Scientist: The target is an ABM domain-containing protein from Planctomycetota: MSVLSVFHIEVHPEQEKAFVADVLATFPIAQKQKGLKGAKAYVPVGEKYKYLLITEWESEKDIKNWMENPDHKKVIAKAGKYVKDHCIKRYSPK

The starting minibinder is: STKFTEEEKQEIFRESLEKARQQPGGLAFTAAIIFMDIMQAKGATPDEMLEVGAEFAKEIAKQ

In silico complex, binder last:
Amino acid sequence: MSVLSVFHIEVHPEQEKAFVADVLATFPIAQKQKGLKGAKAYVPVGEKYKYLLITEWESEKDIKNWMENPDHKKVIAKAGKYVKDHCIKRYSPK
Amino acid sequence: STKFTEEEKQEIFRESLEKARQQPGGLAFTAAIIFMDIMQAKGATPDEMLEVGAEFAKEIAKQ
């Protein structure tokens, strides 16, 4: 059953460039990850420094494997300096 | 070790920044989204995306 991961993130304005560098370093690694079906990033209309990252996966296990990927975890470990707030939710079709 | 020449990379960087400046979002993130879309449309592999993306991150930092 496919799973959609929806990640809302707000970053400190002065840290946006550092966050973007980490996004550019993480996106290609995600593209190699088994089970990734797609990835899209969006900005909110009329707002800055809040972002929406949407990934679709073949299974929830594939998301779990991605969250435990050592290269991904290294980027996550640095995110605390950039992140003002975040929320992640997972969805599946009925 | 990518299929992209220095000239091609600089054109992609310039296009990404120009298009990002035309949009209301934060320049850095919007430019990164556009950059990734352009690279994918040109058939970049994940390794090429990583290598050229690191270069683009440095270019964004100059903005």

Colleague: All structures and binding effects discussed here are predicted, not measured.

Scientist: The first step is L27F+M36R. Binder Leu27 grazes target Glu16, while Met36 rests on target Leu24 and Phe27. What happens?

Colleague: The pair is expected to help and becomes the current lead. Binder Phe27 stays peripheral. Arg36 lies against target Phe27 and Ala39, hydrogen-bonding to the latter's backbone. Elsewhere, binder Phe56 reaches target Leu24 and binder Ala44 gains a backbone hydrogen bond to target Gln31, though a salt bridge to target Lys32 disappears. The new bonds may contribute, but neither substitution is tested alone.

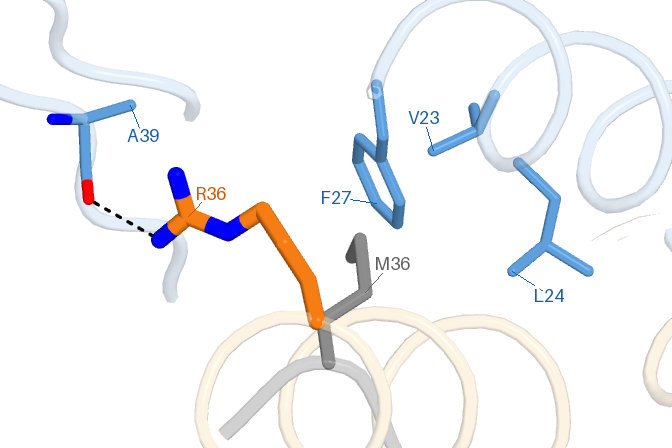
M36R near target Leu24, Phe27 and Ala39, with the old side chain gray, the new one orange and target residues blue. Only one of the repeated predictions is pictured each time, with dashes for its possible hydrogen bonds; the text counts only contacts that most of the models share.

Scientist: What about F56I+A57W? Binder Phe56 touches target Leu24, and Ala57 meets target Ala21.

Colleague: This is expected to hurt badly. No reliable bound arrangement emerges, so there are no new contacts to interpret. Tryptophan may crowd a close helix contact, or isoleucine may fail to replace the ring.

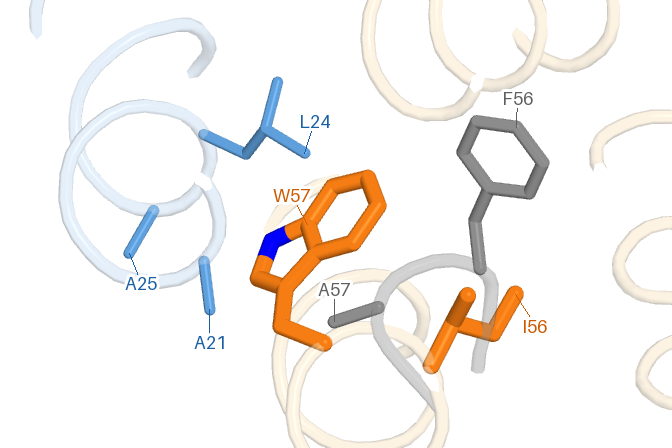
F56I+A57W beside target Ala21, Leu24 and Ala25.

Scientist: And G26S? This binder loop glycine only skims target Glu16, Val43 and Tyr51.

Colleague: It is expected to help, and joins the current lead. Ser26 settles against target Tyr51, and binder Phe29 picks up target Val43. A small side chain probably fills space that glycine leaves empty.

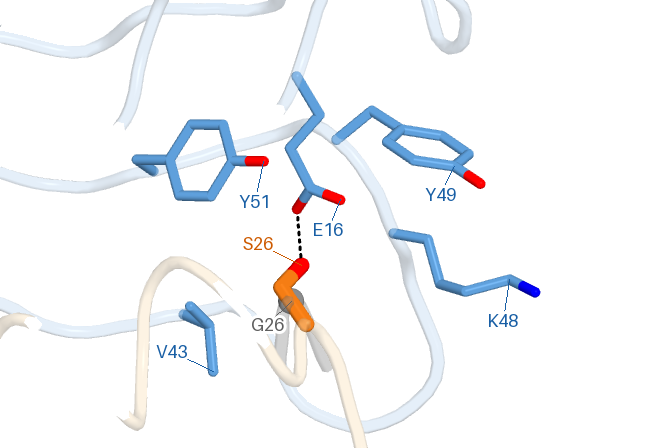
G26S near target Glu16, Val43 and Tyr51.

Scientist: In T45N+P46L, binder Thr45 brushes target Gln31, while Pro46 sits against target Gln31 and Lys32.

Colleague: Together they are expected to hurt considerably, and the binder cannot be placed with confidence. Proline may shape the start of its third helix, with threonine capping it, so either loss could matter.

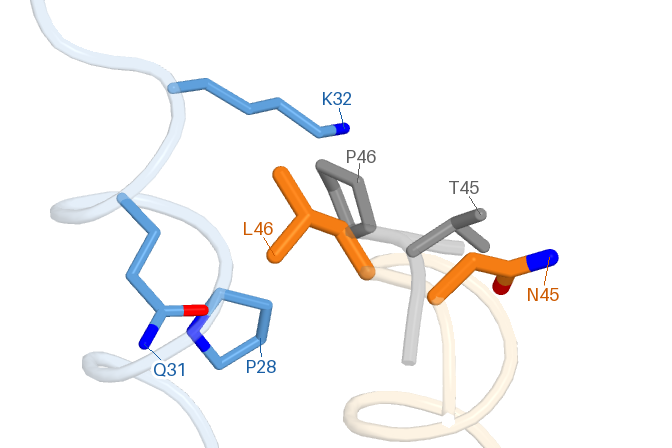
T45N+P46L beside target Pro28, Gln31 and Lys32.

Scientist: How does A57I+A61E fare? Binder Ala57 contacts target Ala21, and Ala61 makes a backbone hydrogen bond to target Lys17.

Colleague: It is expected to hurt a great deal. Ile57 spreads across target Val20, Ala21 and Leu24, but Glu61 hardly reaches Lys17. Binder Phe56 loses target Leu24, and binder Ala44 loses its bond to Gln31. The added bulk may shift the helix.

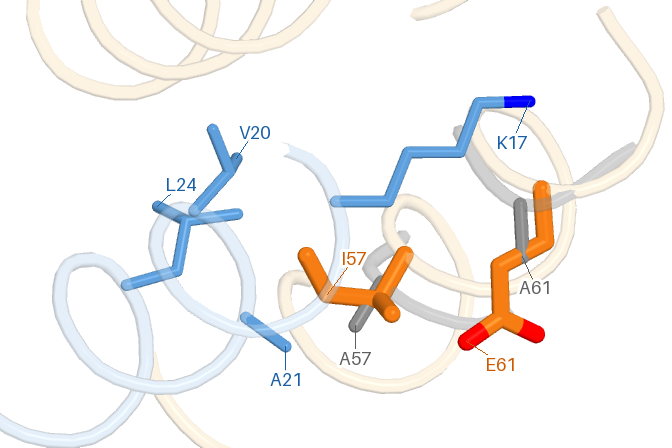
A57I+A61E with target Lys17, Val20, Ala21 and Leu24.

Scientist: What does A61D do alone, at that same alanine bonded to target Lys17?

Colleague: Aspartate is expected to hurt. The backbone bond survives and binder Pro46 gains target Pro28, so the contacts don't explain the decline.

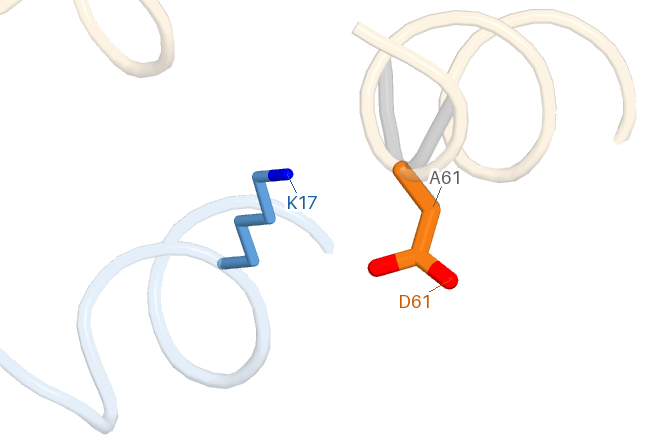
A61D beside target Lys17.

Scientist: Next is S26T+A28T. Binder Ser26 leans on target Tyr51, and Ala28 on target Val20.

Colleague: These substitutions are expected to hurt. Thr26 touches target Glu16 and Tyr51, and Thr28 hydrogen-bonds to Glu16 instead of touching Val20. Trading a nonpolar contact for a polar one may be unfavorable, though either threonine could be responsible.

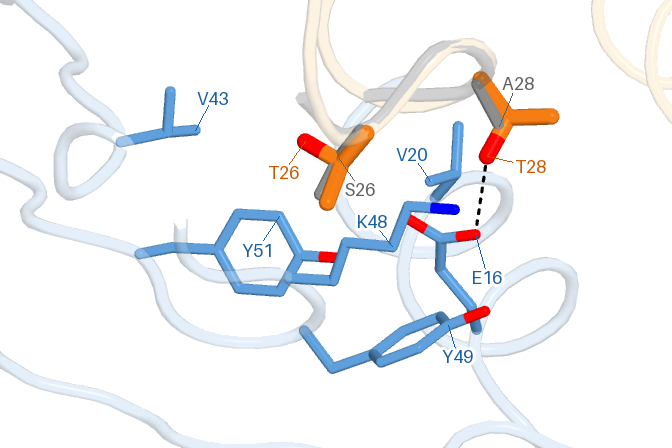
S26T+A28T near target Glu16, Val20 and Tyr51.

Scientist: And F29Y+L50H? Binder Phe29 nestles among target Phe19, Val23, Ala41, Val43, Tyr51 and Leu53, while Leu50 meets target Pro28.

Colleague: The combination is expected to hurt. Tyr29 loses Val43 and Leu53, while His50 keeps Pro28. A hydroxyl may be awkward in that greasy pocket, but histidine also adds polarity to a nonpolar contact.

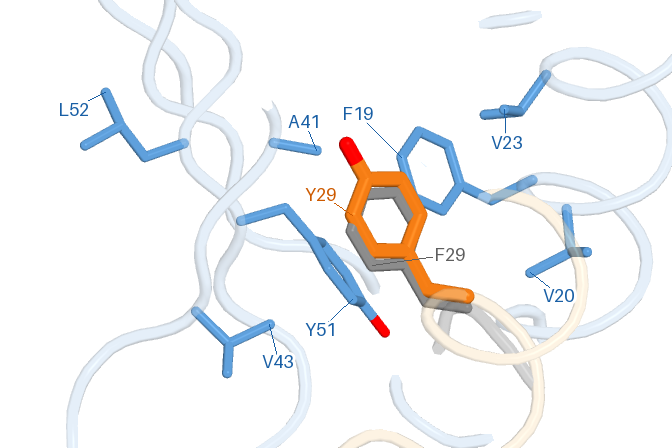
F29Y among target Phe19, Val23, Ala41, Val43 and Tyr51.

Scientist: What about F27L+L50A? Binder Phe27 has no lasting target contact, and Leu50 rests on target Pro28.

Colleague: This step is expected to help, giving a new current lead. The restored Leu27 has no steady partner either, and Ala50 still reaches Pro28. Binder Phe29 gains target Val20, while Ser26 leaves target Tyr51. Alanine seems sufficient at position 50, but the source of the gain is unclear.

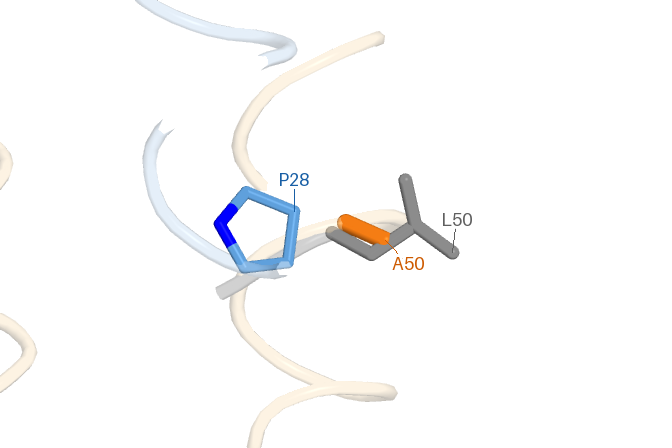
L50A beside target Pro28.

Scientist: With A44R+Q63S, binder Ala44 starts with its backbone bond to target Gln31, and Gln63 grazes target Lys17.

Colleague: That pair is expected to hurt. Ser63 gains a backbone bond to Lys17, and binder Asp47 forms a salt bridge with target Lys32, but binder Arg44 and Pro46 both lose Gln31. Loosening this loop may outweigh the gains.

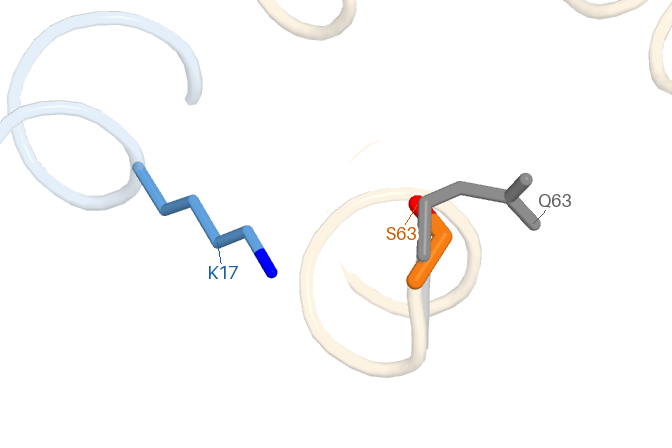
Q63S beside target Lys17.

Scientist: What happens with F56V, where the binder's ring lies against target Leu24?

Colleague: On its own, valine is expected to hurt severely. No dependable complex is predicted. Valine is probably too short to replace the ring, and it suits helices less well.

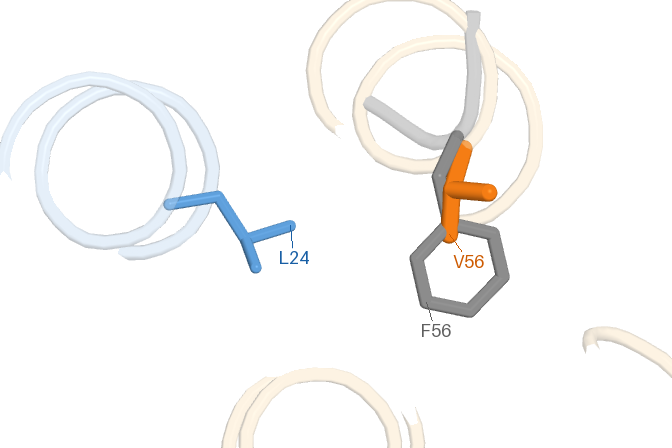
F56V near target Leu24.

Scientist: And K19L? Lys19, in the binder's first helix, makes no persistent target contact.

Colleague: Little change is expected, so the current lead keeps lysine. Leucine also stays off the interface, which probably explains the indifference.

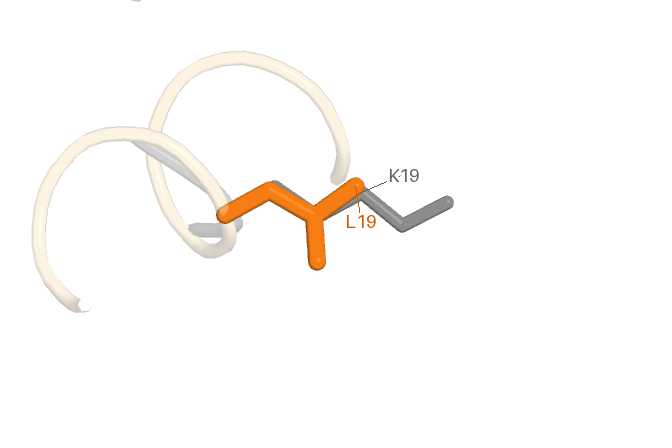
K19L, with no target residue close enough to draw.

Scientist: How about R36I? Binder Arg36 touches target Phe27 and bonds to the backbone of target Ala39.

Colleague: It is expected to be about neutral, and arginine stays. Ile36 covers target Leu24 and Phe27. Binder Gln40 gains target Phe27 and Asp47 pairs with target Lys32, while the bonds to Ala39 and Gln31 vanish. These changes may cancel, suggesting arginine's hydrogen bond is replaceable.

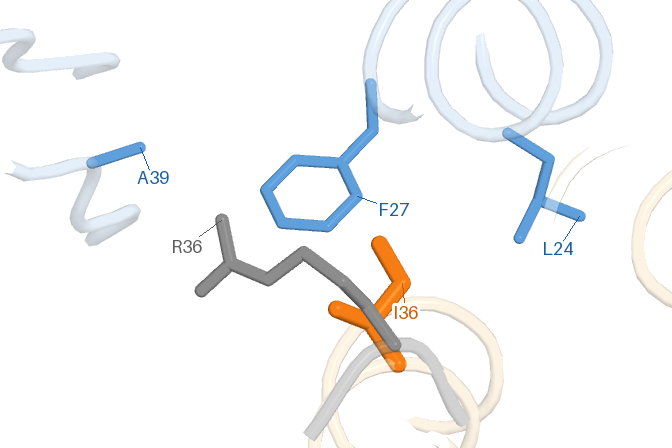
R36I with target Leu24, Phe27 and Ala39.

Scientist: A44E replaces the binder alanine whose backbone bonds to target Gln31. What follows?

Colleague: Glutamate is expected to hurt sharply. It still hydrogen-bonds to Gln31, and binder Pro46 gains target Pro28, so contacts offer little explanation. This loop may tolerate long, charged side chains poorly, which would also fit the arginine variant.

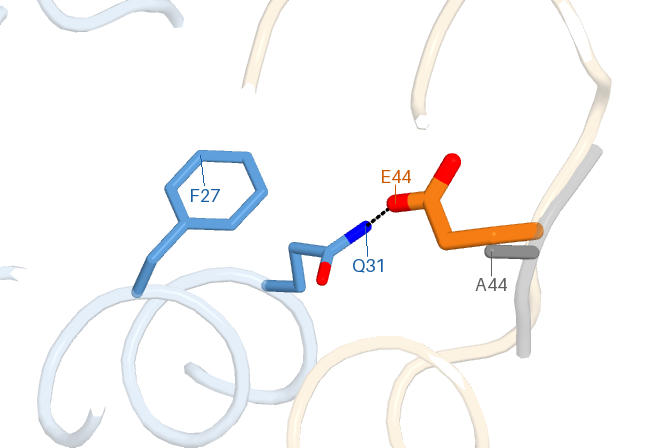
A44E near target Phe27 and Gln31.

Scientist: What about A32S+R36E? Binder Ala32 sits on target Leu24, while Arg36 engages target Phe27 and Ala39.

Colleague: These are expected to hurt greatly. Both new residues touch Leu24, and Glu36 keeps target Phe27, but the bonds to Ala39 and Gln31 go. The contacts resemble those of the neutral R36I, so the cost may come from burying a hydroxyl, a negative charge or both.

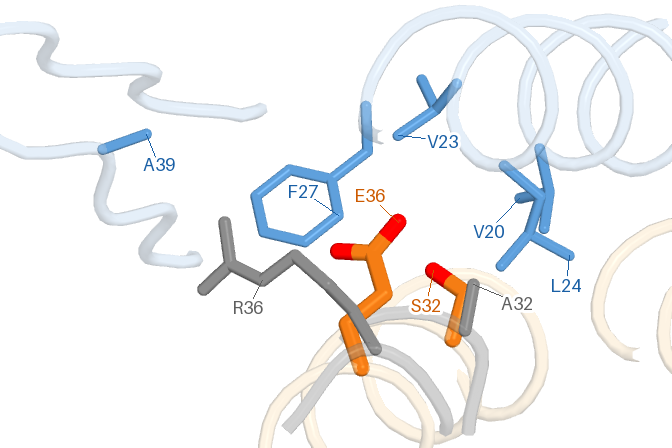
A32S+R36E beside target Leu24, Phe27 and Ala39.

Scientist: And F29W+F35M? Binder Phe29 contacts target Phe19, Val20, Ala41, Val43, Tyr51 and Leu53, and Phe35 rests on target Leu24.

Colleague: The pair is expected to hurt substantially. Trp29 gains target Val23 but loses Val20, Val43 and Leu53, while Met35 touches target Phe27 instead of Leu24. The larger ring may fit poorly, and reduced coverage of Leu24 could also matter.

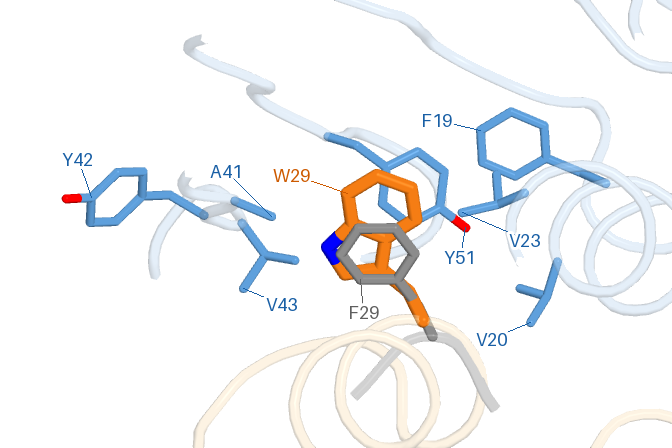
F29W among target Phe19, Val20, Val23, Ala41 and Tyr51.

Scientist: Which design comes out best overall?

Colleague: The current lead from step nine, carrying G26S+M36R+L50A, is predicted to be far better than the start, with a confidently modelled interface: STKFTEEEKQEIFRESLEKARQQPGSLAFTAAIIFRDIMQAKGATPDEMAEVGAEFAKEIAKQ

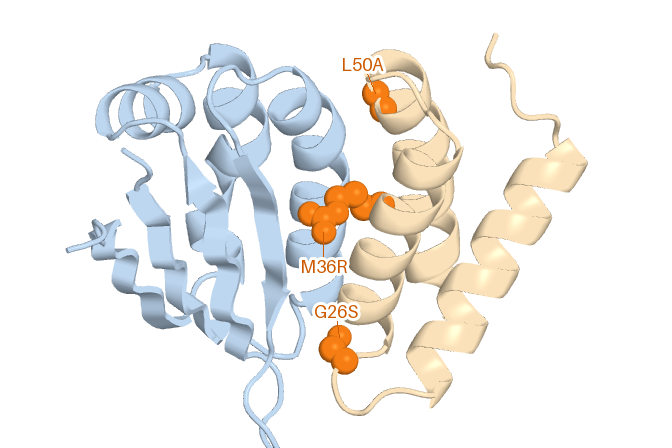
The final complex, with the target pale blue, the binder pale orange and side chains that differ from the start as orange spheres.

Scientist: So what does this target want from a binder?

Colleague: The predictions favor a closely fitted nonpolar core. Binder Phe29 fills the pocket between the target's helix and strands. Binder Ala32, Phe35 and Phe56 cover target Leu24, with the clearest evidence for keeping Phe56, and Met49 lies on target Phe27 and Pro28. At binder position 36, arginine and isoleucine both serve.

Around that core, they favor compact binder residues: serine at 26, proline at 46, and alanine at 28, 44, 50, 57 and 61, preserving the backbone bonds to target Gln31 and Lys17. They disfavor acidic replacements at 44 and 61 and a smaller, branched residue at 56. Paired substitutions also caution against enlarging Phe29 or Ala57, or combining serine at 32 with glutamate at 36. Extra contacts alone do not reliably improve predicted binding.